The target is bL21, a protein of the large ribosomal subunit from Bacillota; the sequence shown may be one domain of it. The binding site combines strand residues with a neighbouring loop.

Target sequence: MYAVIVTGGKQFKVSEGDELEVEKLDAQVGDKVEIQYILKVDGEGMSTQTGVVTAEVLEHGKGDKIVVFKYKAKKNERRKNGHRQPFTRIRITSIA

The starting design is a helical minibinder of 82 residues: SLEERRAYAKLVSQVIINVIKANPDDKREIKMALKLFKKNFPKASKSDKKEIINLLREVAEGLKGEIREMAEKAIEEVIAEQ

Predicted starting complex, target first:
């Protein structure tokens, strides 16, 4: 059984017990949050009925340094800049 | 509101198409996905329907055999329903 959720503009295929990093959520570590799924697939089939996944907030942080490619028109060279994206790590506890 | 329902229908269509793309050899799952696609497709706006069809057509080009034929038939069916 799995569900597909959309958060932070990204789609995630999730099952109970999964841990994933998502766009930072406005919640405290230890909080339980509900995220509406778009699609659920189980033994009964595939459905788009309204429902939620429940997740526990495990931590907040910033991701690994992401290399950002910048073009400089006045110089014949490329530059790389570091950039870290805020994230929330969650664990899926149930899919209703 | 009507705009919110249309936006949601577009999102649902995109998610369904991505499921098909991710599991291109899973005939049972793709058959279920295409059934939901046809059910949800009429809820989208006219302009979104055109975009949705193009997206499924692109994914169908990556499918093979009977699975590709199922996807192409679903496209023909939603176009034919006016």
């Amino acid at each position: 059984m799995y569900a597909v959720i959309v958060t932070g503009g990204k789609q995630f295929k999730v099952s109970e017990g999964d841990e994933l990093e998502v766009e930072k959520l406005d919640a405290q570590v230890g909080d339980k949050v509900e995220i509406q799924y778009i699609l659920k697939v189980d033994g009964e089939g595939m459905s788009t009925q309204t429902g939620v996944v429940t997740a526990e907030v495990l931590e907040h942080g910033k991701g690994d340094k992401i290399v950002v490619f910048k073009y400089k028109a006045k110089k014949n060279e490329r530059r790389k800049n570091g950039h870290r994206q805020p994230f929330t790590r969650i664990r899926i506890t149930s899919i209703a | 509101s009507l705009e919110e329902r249309r936006a949601y229908a577009k999102l649902v269509s995109q998610v369904i198409i991505n499921v098909i793309k991710a599991n291109p050899d899973d005939k049972r799952e793709i058959k279920m996905a295409l059934k939901l696609f046809k059910k949800n497709f009429p809820k989208a706006s006219k302009s979104d329907k055109k975009e949705i069809i193009n997206l499924l057509r692109e994914v169908a080009e990556g499918l093979k055999g009977e699975i590709r034929e199922m996807a192409e038939k679903a496209i023909e069916e939603v176009i034919a329903e006016q």

All structures and changes in binding here come from computation, not experiment.

The target's strands contribute Y2, V4, V6, Q11, K13, I38 and L39 to the site, and its loop runs from G45 to T50. At the start, binder helix 1 lies against the strands, chiefly at I38, while helix 2 meets Y2 and the loop. Each step makes replacements in the binder and is compared with the reference, the best design so far.

## Step 1

What happens with Y8R in helix 1 and A44V in a binder loop?

Result: The modelled interface improves. Y8 rests against target I38, whereas R8 hydrogen-bonds to the backbone of target T48, a natural partner for arginine's long, hydrogen-donating side chain. Position 44 has no lasting target contact either way, so R8 is the likelier cause, though it is not tested alone. Both replacements enter the reference.

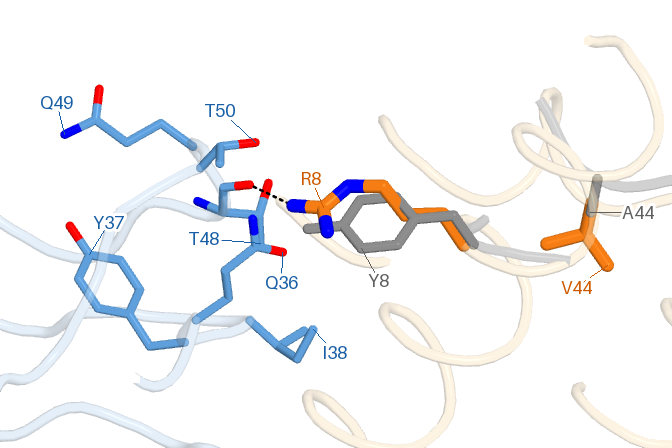
Y8R and A44V, with old side chains in gray, new ones in orange and target residues, including I38 and T48, in blue. Each close-up shows one of several predicted models, with close polar atoms joined by dashes; only those that persist from model to model count as bonds in the text.

## Step 2

How does the design fare with E29D and A33I, both in helix 2?

Result: It is less likely to bind, by the model. E29 hydrogen-bonds to target Y2; the shorter D29 loses that bond and lies against target M46. I33 touches M46 as alanine does, but binder V19, M32 and L36 lose target L39, G45 and S47, respectively. Shorter reach or added bulk may shift the binder. The reference stays.

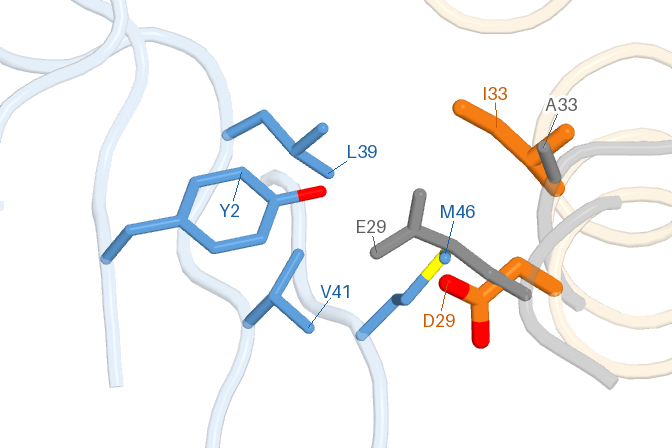
E29D and A33I near target Y2, L39 and M46.

## Step 3

What follows from Q14L in helix 1 and N23Y in the loop after it?

Result: The pair is predicted to diminish binding and is dropped. Position 14 only grazes target Q11 before and after. N23 brushes target K13, while Y23 lies against it and forms a hydrogen bond. That apparent gain does not explain the decline.

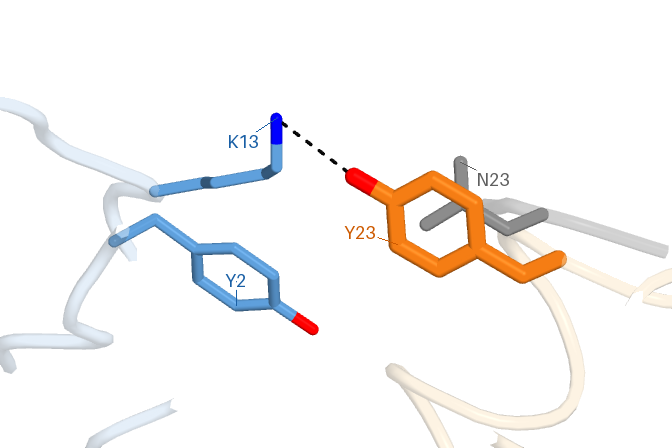
N23Y near target Y2 and K13.

## Step 4

What do E29S and L36E do in helix 2?

Result: The modelled interface deteriorates. The short S29 loses the hydrogen bond to target Y2 and only skims M46. E36 keeps target M46 but trades S47 for T48, to which it hydrogen-bonds, and binder I16 also gains T48. These gains seem not to offset losing Y2 or placing a charge beside a nonpolar methionine. Neither replacement is kept.

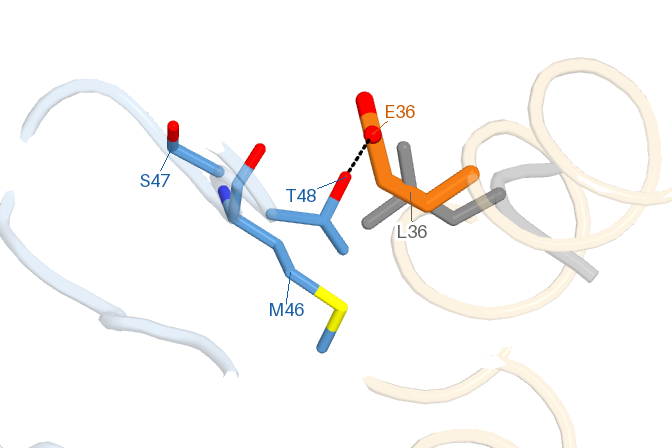
L36E beside target M46, S47 and T48.

## Step 5

How do L11K in helix 1 and A33P in helix 2 affect the design?

Result: It is much less likely to bind, by the model, and cannot be placed reliably on the target. In the reference, which stays, L11 covers target V6 and I38, and A33 meets M46. Lysine brings charge to a hydrophobic patch, and proline tends to break helices; either could be responsible.

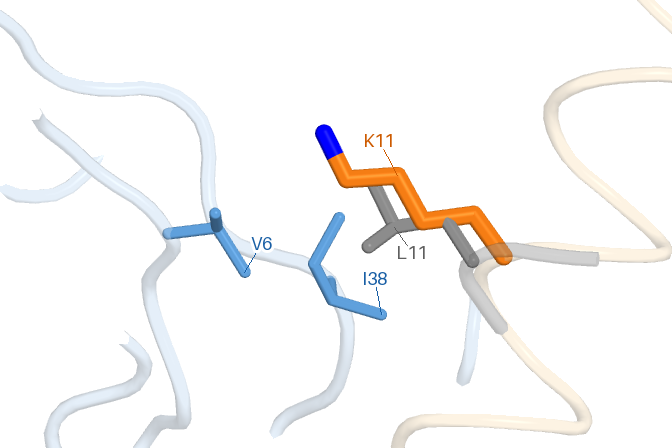
L11K with target V6 and I38.

## Step 6

What comes of V15L in helix 1 with L36K in helix 2?

Result: Predicted binding diminishes sharply, and no dependable binding arrangement emerges. V15 nestles among target V4, Q11, I38 and L39, where leucine may be too large. L36 lies along target M46 and S47, where a charged lysine may be unwelcome. Both are discarded.

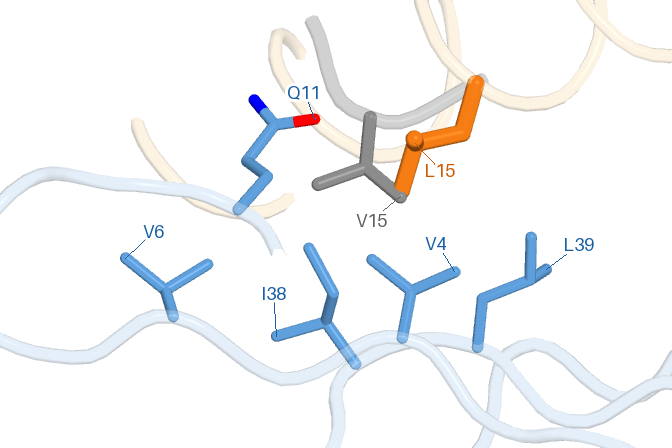
V15L among target V4, V6, Q11, I38 and L39.

## Step 7

What is the effect of R8K in helix 1 and M32N in helix 2?

Result: The modelled interface deteriorates greatly. K8 keeps the positive charge but loses the bond to the target T48 backbone, merely brushing T50. The shorter, polar N32 retains target M46 but loses G45. Binder L36 gains target T48, yet this apparently cannot make up for the weaker hold on the loop. The reference is unchanged.

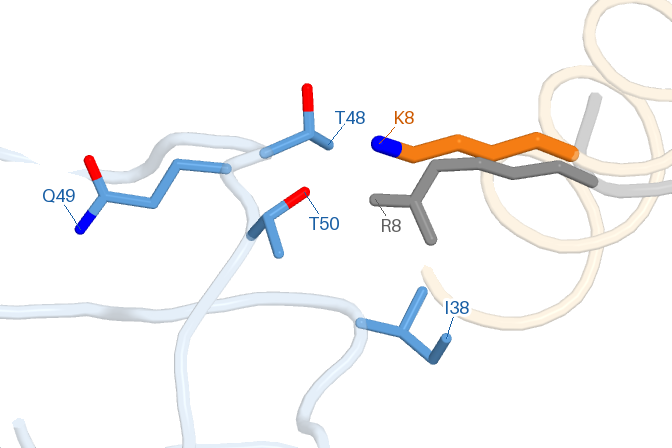
R8K near target I38, T48 and T50.

## Step 8

Where do Q14E in helix 1 and L56M in helix 3 take the design?

Result: Together they are predicted to boost binding. E14, like Q14, only grazes target Q11, and neither residue at 56 holds a target contact. The contacts leave the gain unexplained; altered charge or packing within the binder is possible. Both replacements join R8 and V44 in the new reference.

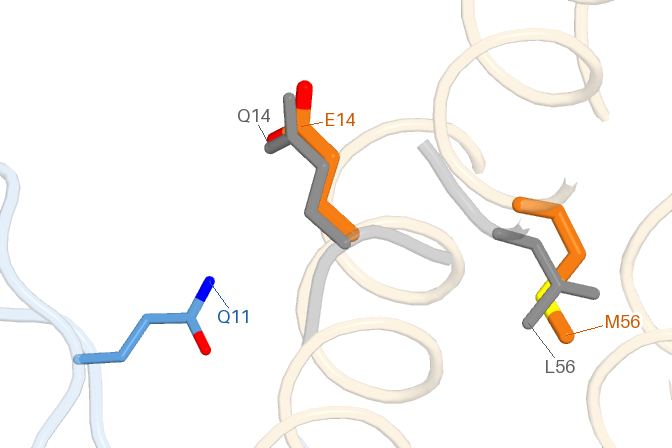
Q14E and L56M, with target Q11.

## Step 9

What happens with V15I in helix 1 and E29Y in helix 2?

Result: The variant is far less likely to bind, by the model, and its position on the target is uncertain. Isoleucine adds a carbon where V15 fits among target V4, Q11, I38 and L39. Tyrosine substitutes a bulky ring for the carboxylate that bonds to target Y2. Crowding at either spot is plausible, and neither replacement is retained.

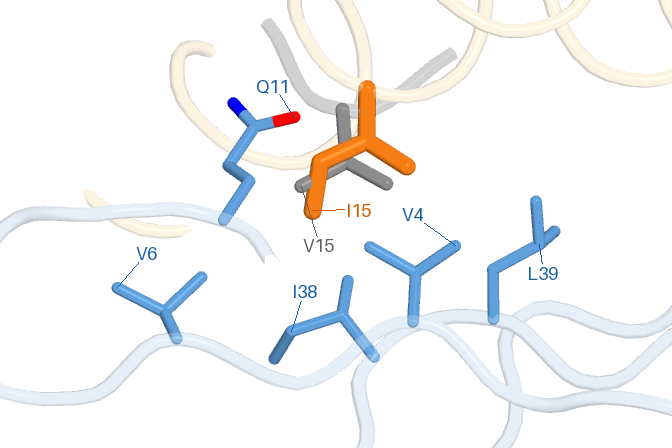
V15I among target V4, V6, Q11, I38 and L39.

## Step 10

How does R8K fare alongside A33R in helix 2?

Result: The combination is predicted to diminish binding severely, leaving no trustworthy complex. Lysine may again miss the target T48 backbone, while arginine puts a long, charged chain where little A33 meets target M46. Their effects cannot be separated. The reference stands.

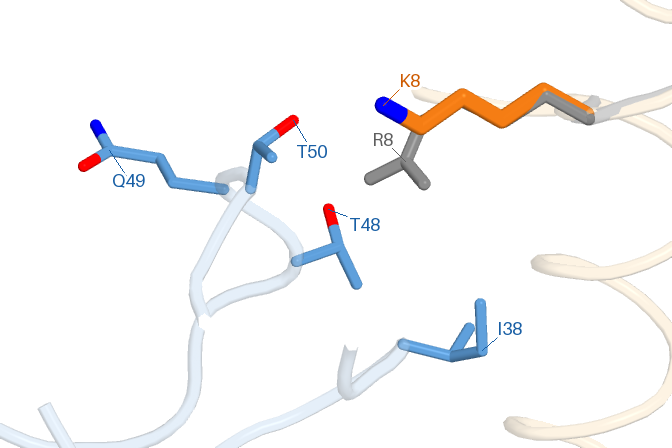
R8K, with the variant laid onto the earlier design's pose, near target I38, T48 and T50.

## Step 11

What do R8A and I16F do in helix 1?

Result: The modelled interface deteriorates drastically, and the binder finds no convincing placement. Alanine's side chain cannot supply R8's hydrogen bond to target T48. I16 lightly touches target L39 and T48, and a phenyl ring might crowd them. Both are set aside.

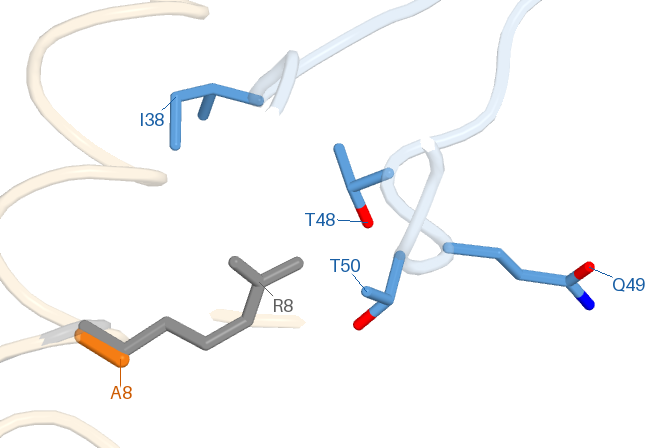
R8A, with the variant laid onto the earlier design's pose, near target I38, T48 and T50.

## Step 12

What follows from K39E in helix 2 and K73R in helix 4?

Result: Predicted binding is about the same. Neither binder position engages the target before or after, which probably explains why even a charge reversal matters little. The reference stays.

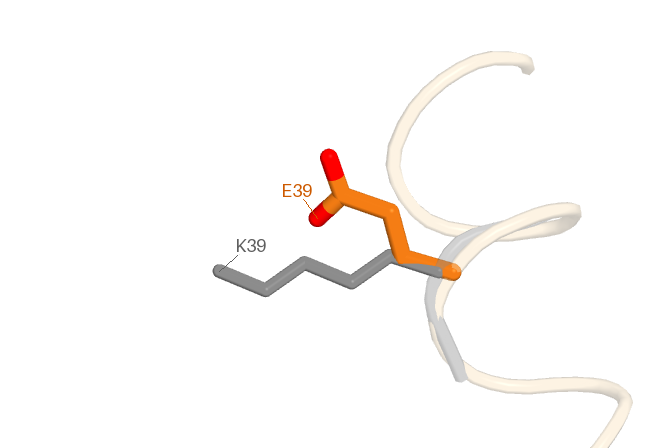
K39E, with no target residue close enough to draw.

## Step 13

How does the design respond to L11Q and I16V in helix 1?

Result: It is less likely to bind, by the model. The polar glutamine at 11 keeps target I38 but loses V6. The smaller V16 gives up light contact with target L39 and T48, and binder V19 also loses L39. Thinner hydrophobic coverage of the strands is a likely reason. Neither replacement is carried forward.

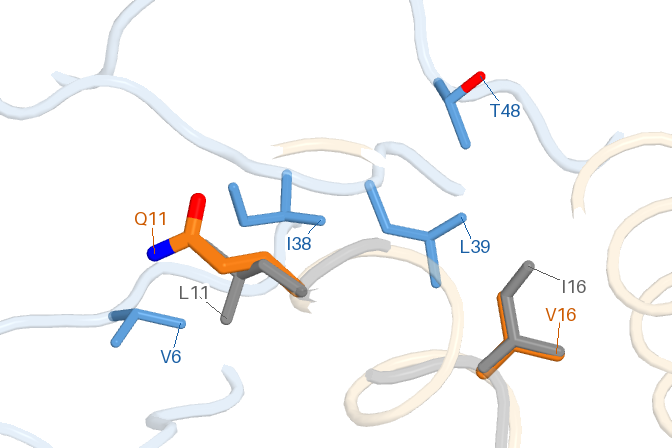
L11Q and I16V near target V6, I38, L39 and T48.

## Step 14

What is the effect of L55Q and E61K in helix 3?

Result: The modelled interface is essentially unchanged. One replacement adds polarity and the other reverses a charge, but old and new side chains alike make no persistent target contact. The reference is retained.

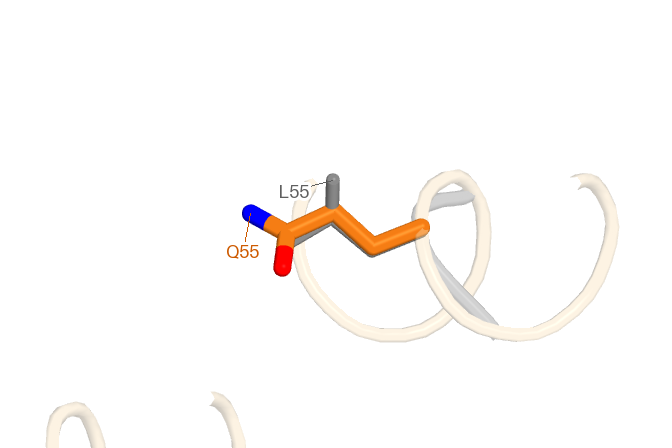
L55Q, with no target residue near enough to show.

## Step 15

What comes of V12N in helix 1 and A33Y in helix 2?

Result: They are predicted to diminish binding greatly, and no reliable docking is found. V12 sits against target I38 and T48, where polar asparagine may fit poorly. Tyrosine may be too bulky for the space A33 occupies beside target M46. Both are dropped.

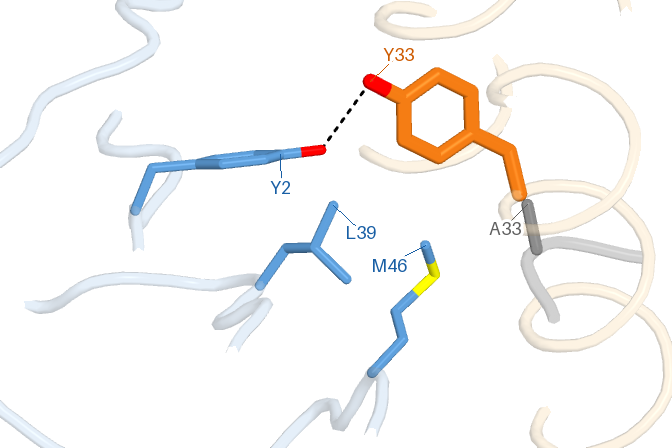
A33Y near target Y2, L39 and M46.

## Step 16

How does R5M in helix 1 fare with K39E?

Result: The variant is about as likely to bind, by the model. Although position 5 belongs to an interface helix, neither arginine nor methionine there holds on to the target, and binder position 39 again stays clear. The reference remains.

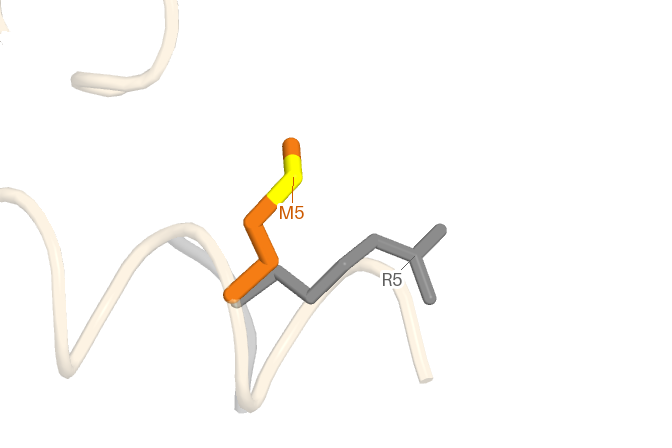
R5M, with no target residue within drawing range.

## Step 17

What happens when I30V joins K39E in helix 2?

Result: Predicted binding hardly changes. Position 30 adjoins binder E29 but has no regular target contact as isoleucine or valine, so trimming it plausibly costs little. E39 adds no contact either. The reference holds.

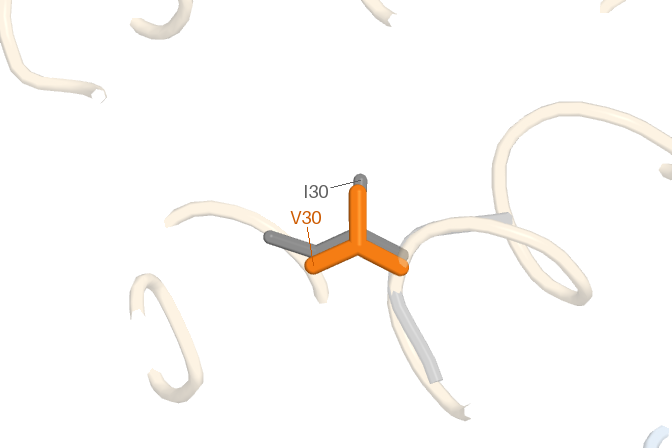
I30V, with no target residue close enough to appear.

## Step 18

What do E14D in helix 1 and M32K in helix 2 do?

Result: The modelled interface deteriorates sharply. D14 skims target Q11 just as E14 does. K32 keeps target M46 but loses G45, as N32 does in step 7. This suggests that uncharged, hydrophobic methionine suits the loop better, though D14 may contribute. Neither is kept.

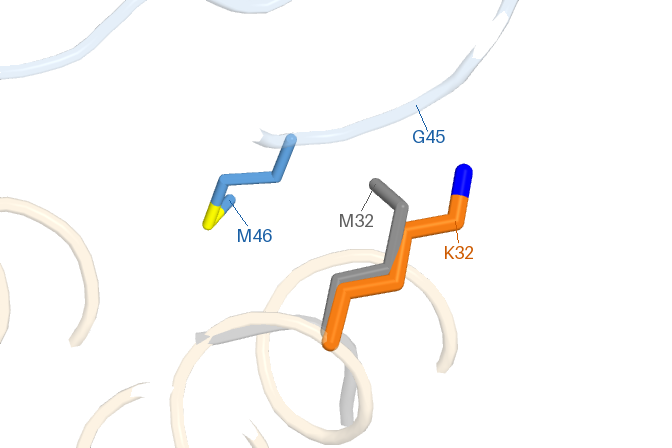
M32K beside target G45 and M46.

## The overall best design

The best design is the reference from step 8, carrying Y8R, Q14E, A44V and L56M: SLEERRARAKLVSEVIINVIKANPDDKREIKMALKLFKKNFPKVSKSDKKEIINLMREVAEGLKGEIREMAEKAIEEVIAEQ

Its interface is modelled with confidence, and it is predicted to be far more likely to bind than the start.

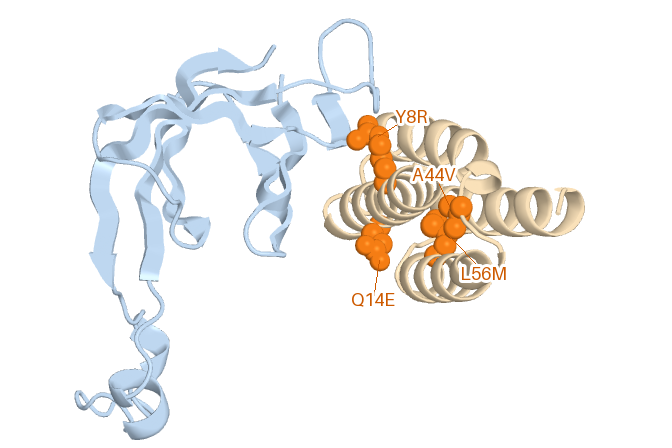
The final complex, with the target in pale blue, the binder in pale orange and side chains that differ from the start as orange spheres.

## What this target wants

Because replacements come in pairs, preferences at single positions are inferences. On helix 1, the predictions favor hydrophobic L11, V12, V15 and V19 over the target's V4, V6, I38 and L39, with compact valine at 15 and isoleucine beside it at 16. On helix 2, they favor M32, a small A33 and L36 around target M46, with M32 reaching G45 and L36 reaching S47.

Hydrogen bonds flank this core: binder R8 to the target T48 backbone, E29 to target Y2, and N18, which is never varied, to target Q11. The predictions favor arginine over lysine or alanine at 8, and glutamate over aspartate, serine or tyrosine at 29. E14 and M56 are favored as a pair, for reasons the contacts do not reveal.

The predictions argue against polar or charged residues at binder positions 11, 12, 32 and 36, extra bulk at 15, 16 or 33, and proline at 33. A new hydrogen bond does not by itself ensure a better modelled interface, and the replacements tried at 5, 30, 39, 55, 61 and 73 make little predicted difference.